Client: The target is the radical SAM core domain of RimO, the ribosomal protein uS12 methylthiotransferase from Francisella philomiragia subsp. philomiragia.

Target sequence: LTPRHYSYLKISEGCNNTCTFCIIPDIRGKLKSRSIDNIMKEAEKLKNAGVKELLVISQDTSAYGVDIKYKSGIWNDKEYQSNILDLATALGDLDMWTRLHYVYPYPHVDKIVPLMAQGKILPYLDVPLQHSSPEVLKRMKRPAHTQKTLDRINKWRDICPDITIRSTFIVGFPGETEADFEHLLDFAEKAQLDRVGCFKYSEVEGAKANQFDNLISEEVKQQRLDEFMGLQAQISAD

Starting nanobody, numbered sequentially: QVQLVESGGGLVQVGGSLRLSCVVSGSRLLLDEMGWYRQAPGKRREMVADIEFPDKKQYAGSVKGRFTISRDNAKKTSYLQMNNVKPEDTGVYYCRLFFLKNYWGQGTQVTVSS

Modelled complex:
């Protein structure tokens, strides 16, 4: 078989987040990060095998290293801490195209955007926001400050004008009202995201959200999905 | 330079089937975020089927159960299998690839005749 031009690079397993729609901590456990030197050895092997692009993945790449207290590792005679900023820097020095996936919007994530502007990693940020409505976000146990999110997106674009921002949203979360959905449509119009995935809320056995009142019918979920994706298709067509 | 070329459109009778193909050419690409969209005369473009990274498929309510999106990464090709077509399925079908930005094909016409 011909070697792939790209490969996934998994940097950690599990998640420490307490989102009400997710059972990842119950299934895959708490965050378990790989040391940066271990990751860089794999990245070097992939480069030597002809891989040109790395897709850095985890359930939450921005939390990388927290569980190992950012343990230091040595690669190429340089000391790195096992955090996302140092990892992105080291991967950029490996002279490979690097994209980061599933980046929870912790404040320190802002520090990796300058690396994109410098060309160290691809100007691509995958930030699953899930919703825009403060009330829905609170039920999801996600950050609920919509204007702060828009301000951060604008800041990222000021730093890196060519940045591509991808996100993921859930429609029909229990208790989502028409006003909540209209808030989401308004957010999408203002944010002008480059790529979105949108999913209908689906009951997952064991998820806390299954216990919520005010479930949304499948028909309404499908209607909201269709409408949201129609708006996004217009935005994406330029 | 990235190019998307749709094929397989044409006339199809109500209740019939049609398979659309989209071949992607150009530099290094991941095909994990392919989609099919359509536009009927006088209407705006709508999503028909979409693949979200890494491999989650979504369908518009009007085509769910009748259409299937798939891809063949080795051939750099996305497919839309259209079964049990209806007059409402008439329109121009566009292939979309997302890789750092959106790439669109020129479209292929599908006309459902009664």
């Amino acid at each position: 078989l011909t070697p792939r031009h790209y490969s996934y690079l998994k940097i950690s397993e599990g998640c420490n987040n307490t989102c009400t729609f997710c059972i990842i901590p119950d299934i895959r456990g708490k965050l378990k990060s790989r040391s940066i030197d271990n990751i860089m050895k794999e990245a070097e092997k992939l480069k030597n095998a002809g891989v040109k692009e790395l897709l850095v993945i985890s359930q939450d790449t921005s939390a990388y290293g927290v569980d190992i207290k950012y343990k230091s590792g040595i690669w190429n005679d340089k000391e790195y801490q096992s955090n996302i900023l140092d990892l992105a820097t080291a991967l950029g020095d490996l002279d490979m195209w690097t994209r980061l996936h599933y980046v929870y919007p912790y404040p320190h994530v802002d520090k990796i955007v300058p690396l994109m502007a410098q060309g160290k990693i691809l100007p691509y940020l995958d930030v699953p926001l899930q919703h825009s409505s403060p009330e829905v976000l609170k039920r999801m146990k996600r950050p609920a400050h919509t204007q702060k999110t828009l301000d951060r997106i604008n800041k990222w674009r000021d730093i890196c004008p060519d940045i591509t921002i991808r996100s993921t949203f859930i429609v029909g979360f229990p208790g989502e009202t028409e006003a909540d959905f209209e808030h989401l449509l308004d957010f999408a119009e203002k944010a002008q995201l480059d790529r979105v995935g949108c999913f209908k809320y689906s009951e997952v056995e064991g998820a806390k959200a299954n216990q919520f009142d005010n479930l949304i019918s499948e028909e309404v979920k499908q209607q909201r999905l269709d409408e949201f994706m129609g708006l996004q298709a217009q935005i994406s067509a330029d | 330079q990235v190019q998307l070329v749709e094929s397989g459109g044409g006339l199809v009778q109500v209740g019939g089937s049609l398979r659309l193909s989209c071949v992607v050419s150009g530099s290094r690409l991941l095909l994990d975020e392919m989609g099919w969209y359509r536009q009927a005369p006088g209407k705006r473009r709508e999503m028909v089927a979409d693949i979200e990274f890494p491999d989650k498929k979504q369908y518009a309510g009007s085509v769910k159960g009748r259409f299937t999106i798939s891809r063949d990464n080795a051939k750099k090709t996305s497919y839309l299998q259209m079964n049990n077509v209806k007059p409402e399925d008439t329109g121009v079908y566009y292939c979309r690839l997302f890789f750092l930005k959106n790439y669109w094909g020129q479209g292929t016409q599908v006309t459902v005749s009664s």

Consultant: All structures and outcomes here are computed rather than measured, so real binding may differ.

Client: Does the binder attach better after L30F+D32A in CDR1?

Consultant: No, it is predicted to attach far less well. Binder Leu30 rests against target Tyr6, while Asp32 only grazes target Tyr8. With both changed, no reliable pose emerges. Added bulk or lost charge could be responsible.

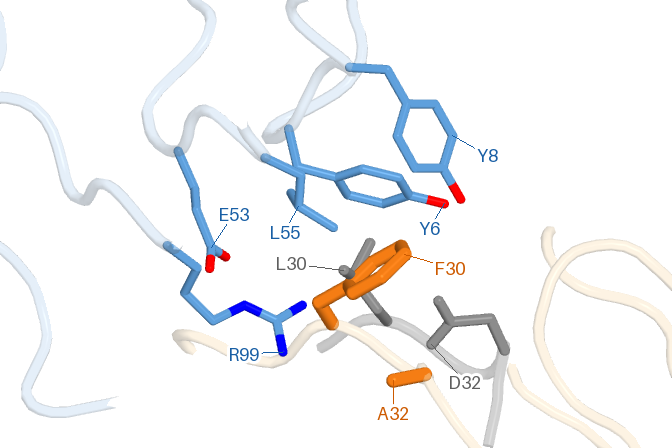
L30F+D32A overlaid on the earlier pose near target Tyr6 and Tyr8, with old side chains gray, new ones orange and target residues blue. These views use one predicted model apiece and draw its polar contacts as dashes; the text counts only contacts that most of the models share.

Client: Would swapping in F53Y, in CDR2, improve our design?

Consultant: No, the prediction is a large setback. Binder Phe53 nestles against target Tyr8, His101 and Tyr102, but the tyrosine variant has no dependable pose. This aromatic pocket may lack room or a partner for the added hydroxyl.

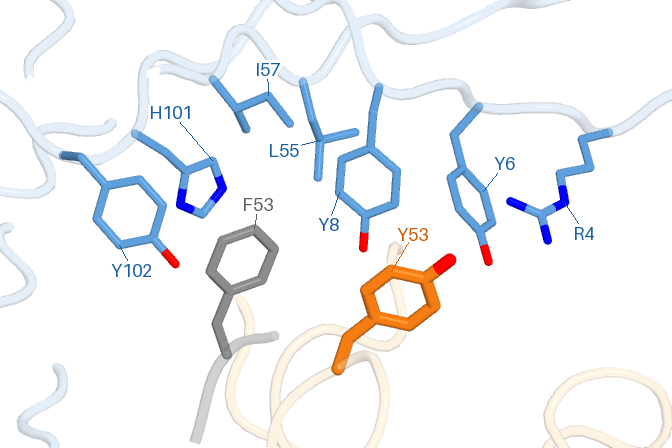
F53Y overlaid on the earlier pose near target Tyr8, His101 and Tyr102.

Client: Following Y59H, also in CDR2, how does the binder compare?

Consultant: It is predicted to bind worse. Binder Tyr59 has a backbone hydrogen bond to target Gln222, which histidine hardly reaches, and binder Glu52 loses its packing on target Gly197. Histidine has the same backbone, so the effect is probably indirect.

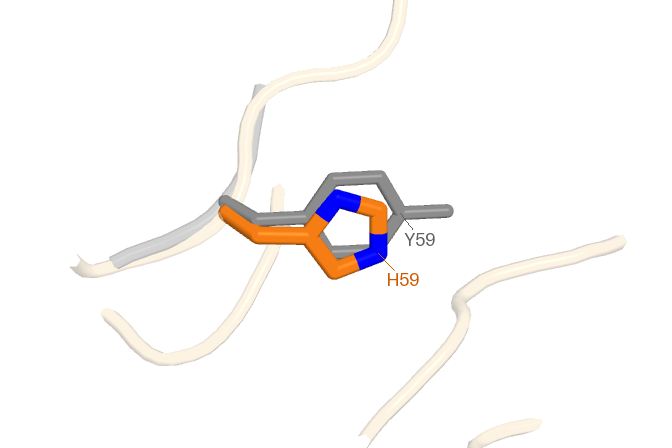
Y59H, with no target residue close enough to be drawn.

Client: Does it attach better with L30A+R96L?

Consultant: Yes, it is predicted to, and this becomes the best design so far. Binder Ala30 keeps the contact with target Tyr6, and binder Phe53 gains one with target Ile57. In CDR3, Arg96 presses against target Arg195, positive against positive, whereas leucine only brushes it. Relieving that repulsion plausibly helps, though neither change is tried alone.

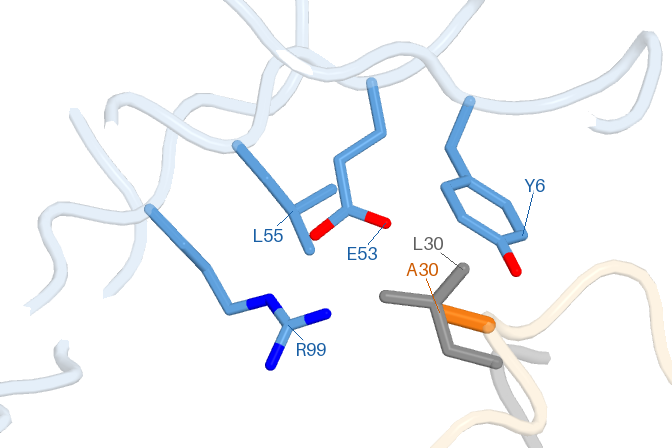
The L30A change near target Tyr6, Glu53, Leu55 and Arg99.

Client: Would adding E33I+F53A be an improvement?

Consultant: No, a large setback is expected. In CDR1, binder Glu33 forms salt bridges with target Arg166 and Arg195, while isoleucine merely leans on Arg195. Ala53 has no steady contact where phenylalanine fills the pocket. The pose shifts, and either loss could be the cause.

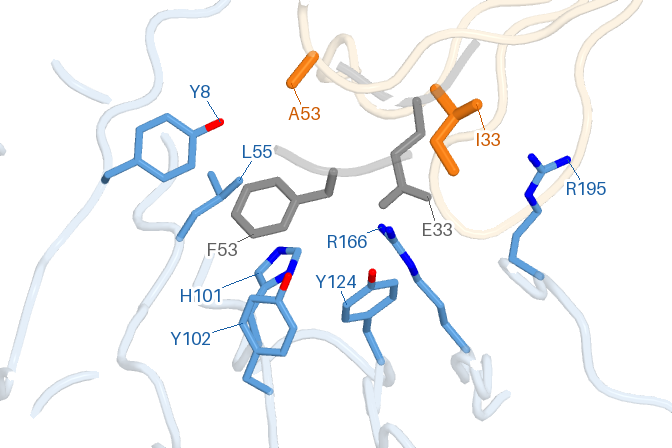
E33I+F53A near target Tyr8, His101, Tyr102, Arg166 and Arg195.

Client: Following E52I in CDR2, how does it compare with the best design so far?

Consultant: It is predicted to bind better, so we carry E52I forward. Binder residue 52 gives up a salt bridge with target Arg166 but still packs against Gly197 and Phe199. A nonpolar side chain probably suits that surface, and burying a charge can cost more than a salt bridge repays.

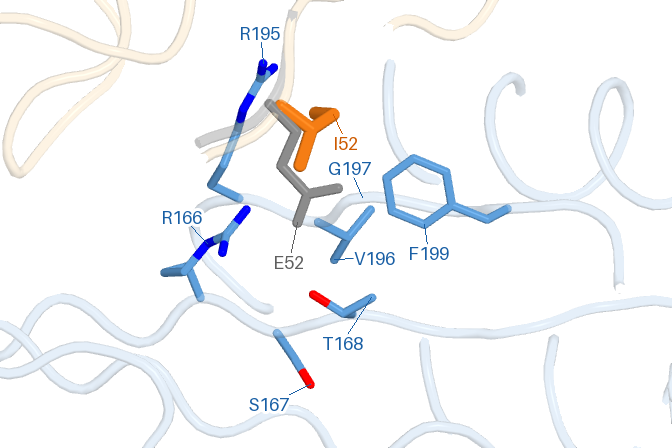
E52I near target Arg166, Gly197 and Phe199.

Client: Does K56I, in the same loop, make it attach better?

Consultant: No, the prediction is about as before, so Lys56 stays. Both side chains lie against target Phe199, suggesting that lysine's hydrocarbon stem already does what isoleucine can.

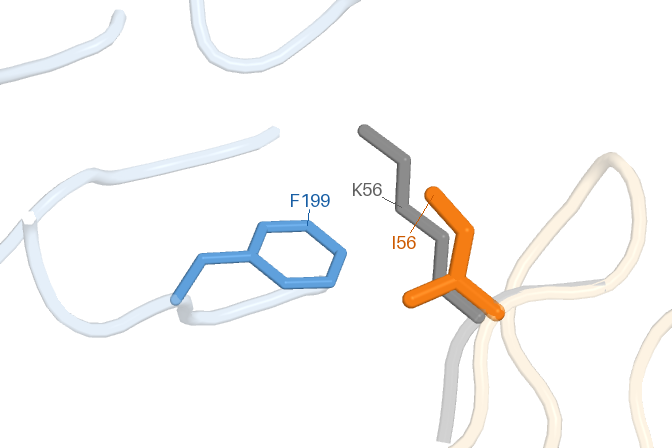
K56I beside target Phe199.

Client: Would L100Y in CDR3 improve on the best design so far?

Consultant: No, it is modelled as a lateral change. Tyrosine keeps leucine's packing against target Leu122 and Tyr124 and its backbone hydrogen bond to Thr164. It also reaches target Pro123, but losses elsewhere, including binder Phe98's contact with target Asp194, may offset that.

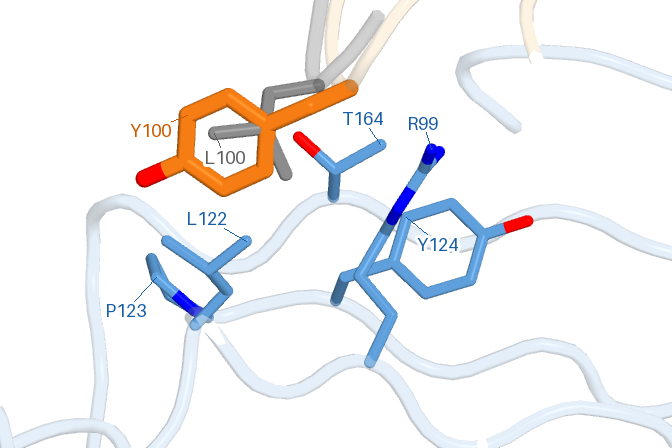
L100Y near target Leu122, Pro123, Tyr124 and Thr164.

Client: How does L100I compare?

Consultant: Predicted binding is comparable, and we keep Leu100. Isoleucine trades target Tyr124 for Arg99 while retaining Leu122 and the backbone bond to Thr164. All three side chains preserve those last two contacts, which may explain the tolerance.

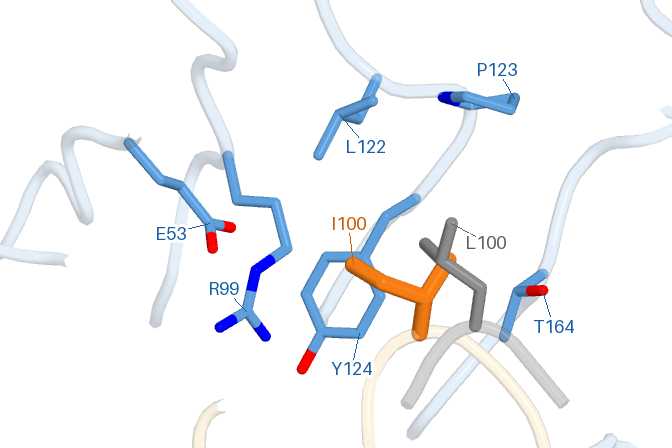
L100I near target Arg99, Leu122, Tyr124 and Thr164.

Client: Does the binder attach better after F99N, next door?

Consultant: Yes, it is predicted to, making this the best design so far. Binder Phe99 lies against target Glu53, Trp97 and Arg99, whereas asparagine makes a backbone hydrogen bond to that arginine. Binder Leu29 now packs against target Glu53, Trp97 and Leu122, so removing the ring seems to let CDR1 settle into the space.

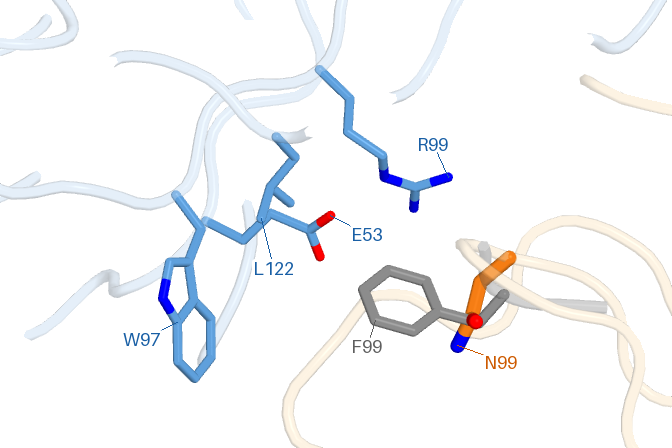
F99N near target Glu53, Trp97, Arg99 and Leu122.

Client: Would swapping in D50S, in CDR2, be an improvement?

Consultant: No, it is a predicted setback. Binder Asp50 forms a salt bridge with target Arg195, which serine scarcely contacts. No other contact changes, so that charge pairing probably matters.

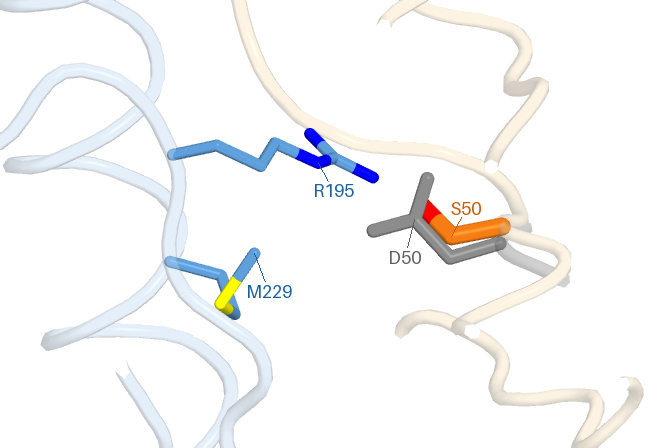
D50S near target Arg195 and Met229.

Client: Following F53S+L96D, how does the binder compare?

Consultant: It is predicted to bind far worse, with no trustworthy pose. Serine removes the ring that fills the pocket beside target Tyr8. Aspartate might in principle pair with target Arg195, which binder Leu96 only grazes, but its own effect cannot be separated here.

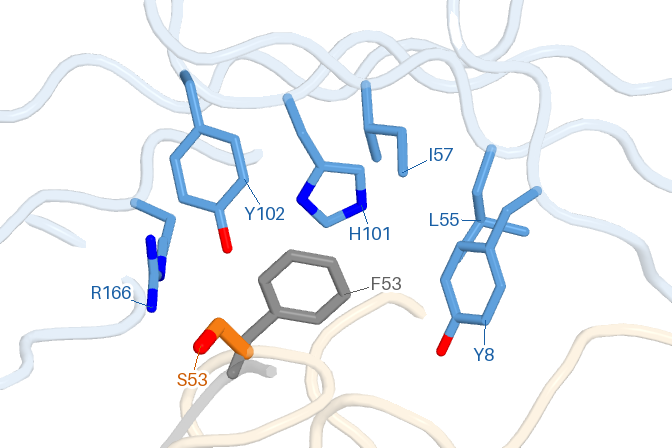
The F53S change near target Tyr8, Ile57, His101 and Tyr102.

Client: Does it attach better with F98E+N99D in CDR3?

Consultant: No, far less well in the prediction. Binder Glu98 gains a salt bridge with target Arg195, and binder Asp99 one with target Arg99. However, Phe98's packing against target Tyr124, Thr164 and Arg166 disappears, as does binder Leu29's against target Leu122. Two adjacent charges may be too costly to bury here.

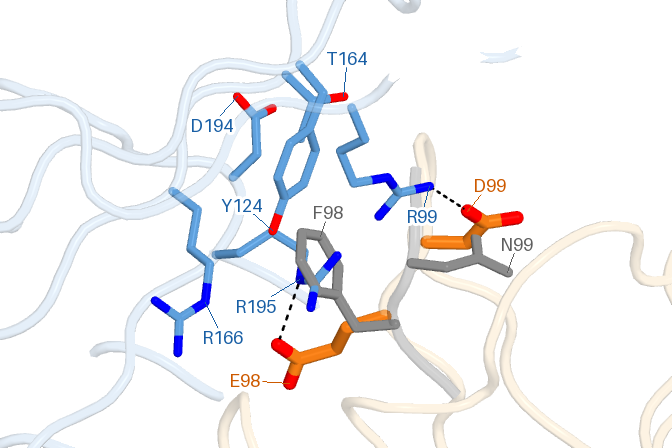
F98E+N99D near target Arg99, Tyr124, Thr164, Arg166 and Arg195.

Client: Would F53P improve on the best design so far?

Consultant: No, a setback is expected. Proline makes no lasting target contact, giving up Tyr8, Ile57, His101 and Tyr102, and neighboring binder Ile52 loses target Gly197. Though nonpolar, proline is probably too short to fill the pocket.

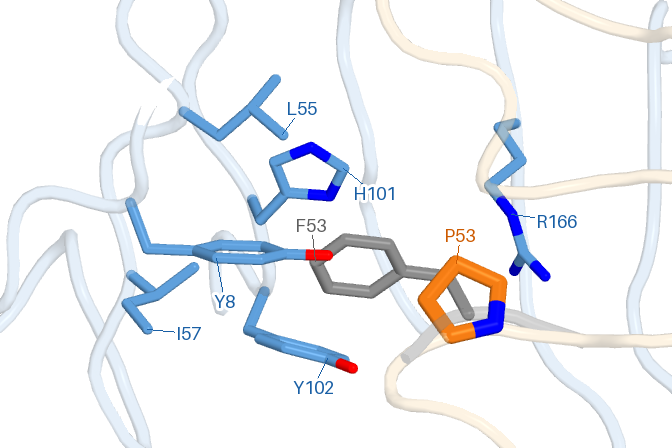
F53P near target Tyr8, Ile57, His101 and Tyr102.

Client: And how does F53Q compare?

Consultant: It is predicted to bind worse. Glutamine only skims target Tyr102, Arg166 and Thr168, and binder Leu29 loses part of its packing. A flexible, polar side chain seems a poor substitute for a flat, nonpolar ring.

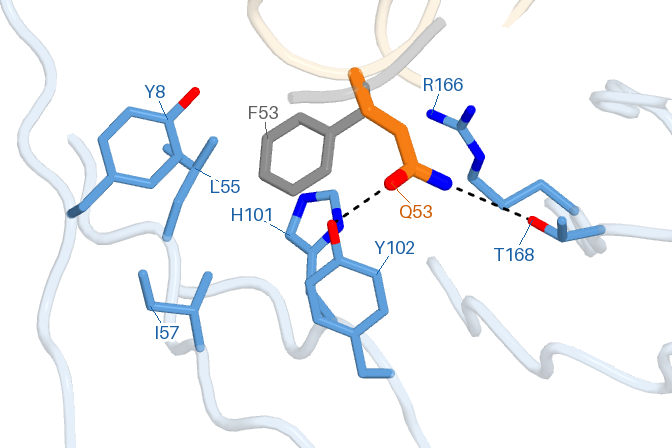
F53Q near target Tyr8, Tyr102, Arg166 and Thr168.

Client: Does the binder attach better after F98Y?

Consultant: No, the prediction is about as before, so Phe98 stays. Tyrosine keeps the packing against target Arg195 but drops Tyr124, Thr164 and Arg166, while hydrogen bonds come and go elsewhere. The contacts do not clearly explain why this costs so little.

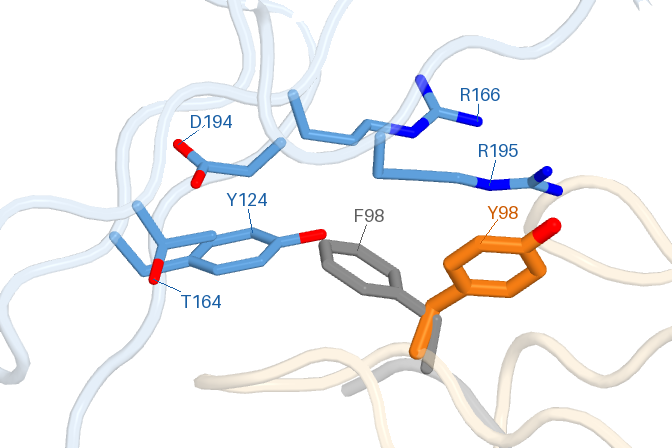
F98Y near target Tyr124, Thr164, Arg166 and Arg195.

Client: Which design comes out best overall?

Consultant: The one carrying L30A+R96L+E52I+F99N. It is predicted to bind far better than the starting nanobody, with a confidently modelled interface.

Final sequence: QVQLVESGGGLVQVGGSLRLSCVVSGSRLALDEMGWYRQAPGKRREMVADIIFPDKKQYAGSVKGRFTISRDNAKKTSYLQMNNVKPEDTGVYYCLLFNLKNYWGQGTQVTVSS

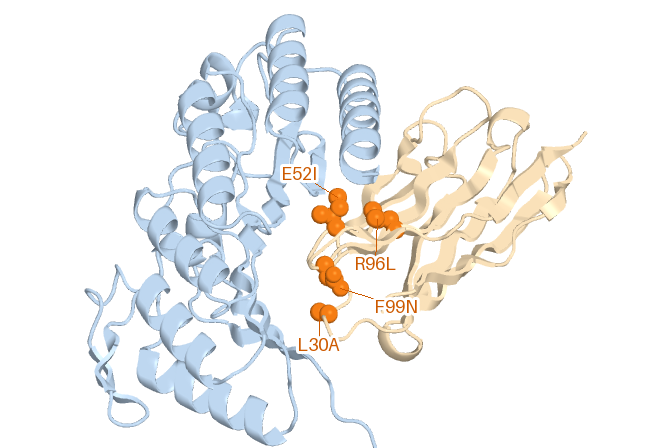
The whole final complex, with the target pale blue, the binder pale orange and side chains differing from the start as orange spheres.

Client: What does this target want from a binder?

Consultant: The predictions favor phenylalanine at binder position 53, in the pocket of target Tyr8, Ile57, His101 and Tyr102. Every variant replacing it fares worse, even with tyrosine. Around target Arg195, they favor acidic Asp50 and designs that keep Glu33 and have leucine rather than arginine at 96, although positions 33 and 96 are never changed alone.

Against target Gly197 and Phe199, they favor nonpolar isoleucine at binder position 52. In CDR3, they favor asparagine at 99, apparently leaving room for binder Leu29 on target Trp97, and accept either phenylalanine or tyrosine at 98. Binder positions 56 and 100 tolerate the hydrophobic replacements tried, while tyrosine is preferred to histidine at 59.

Avoid disturbing Phe53, removing Asp50's charge or adding acids simply because the target offers arginines. In these models, a design can gain salt bridges and still fare far worse when packing is lost with them.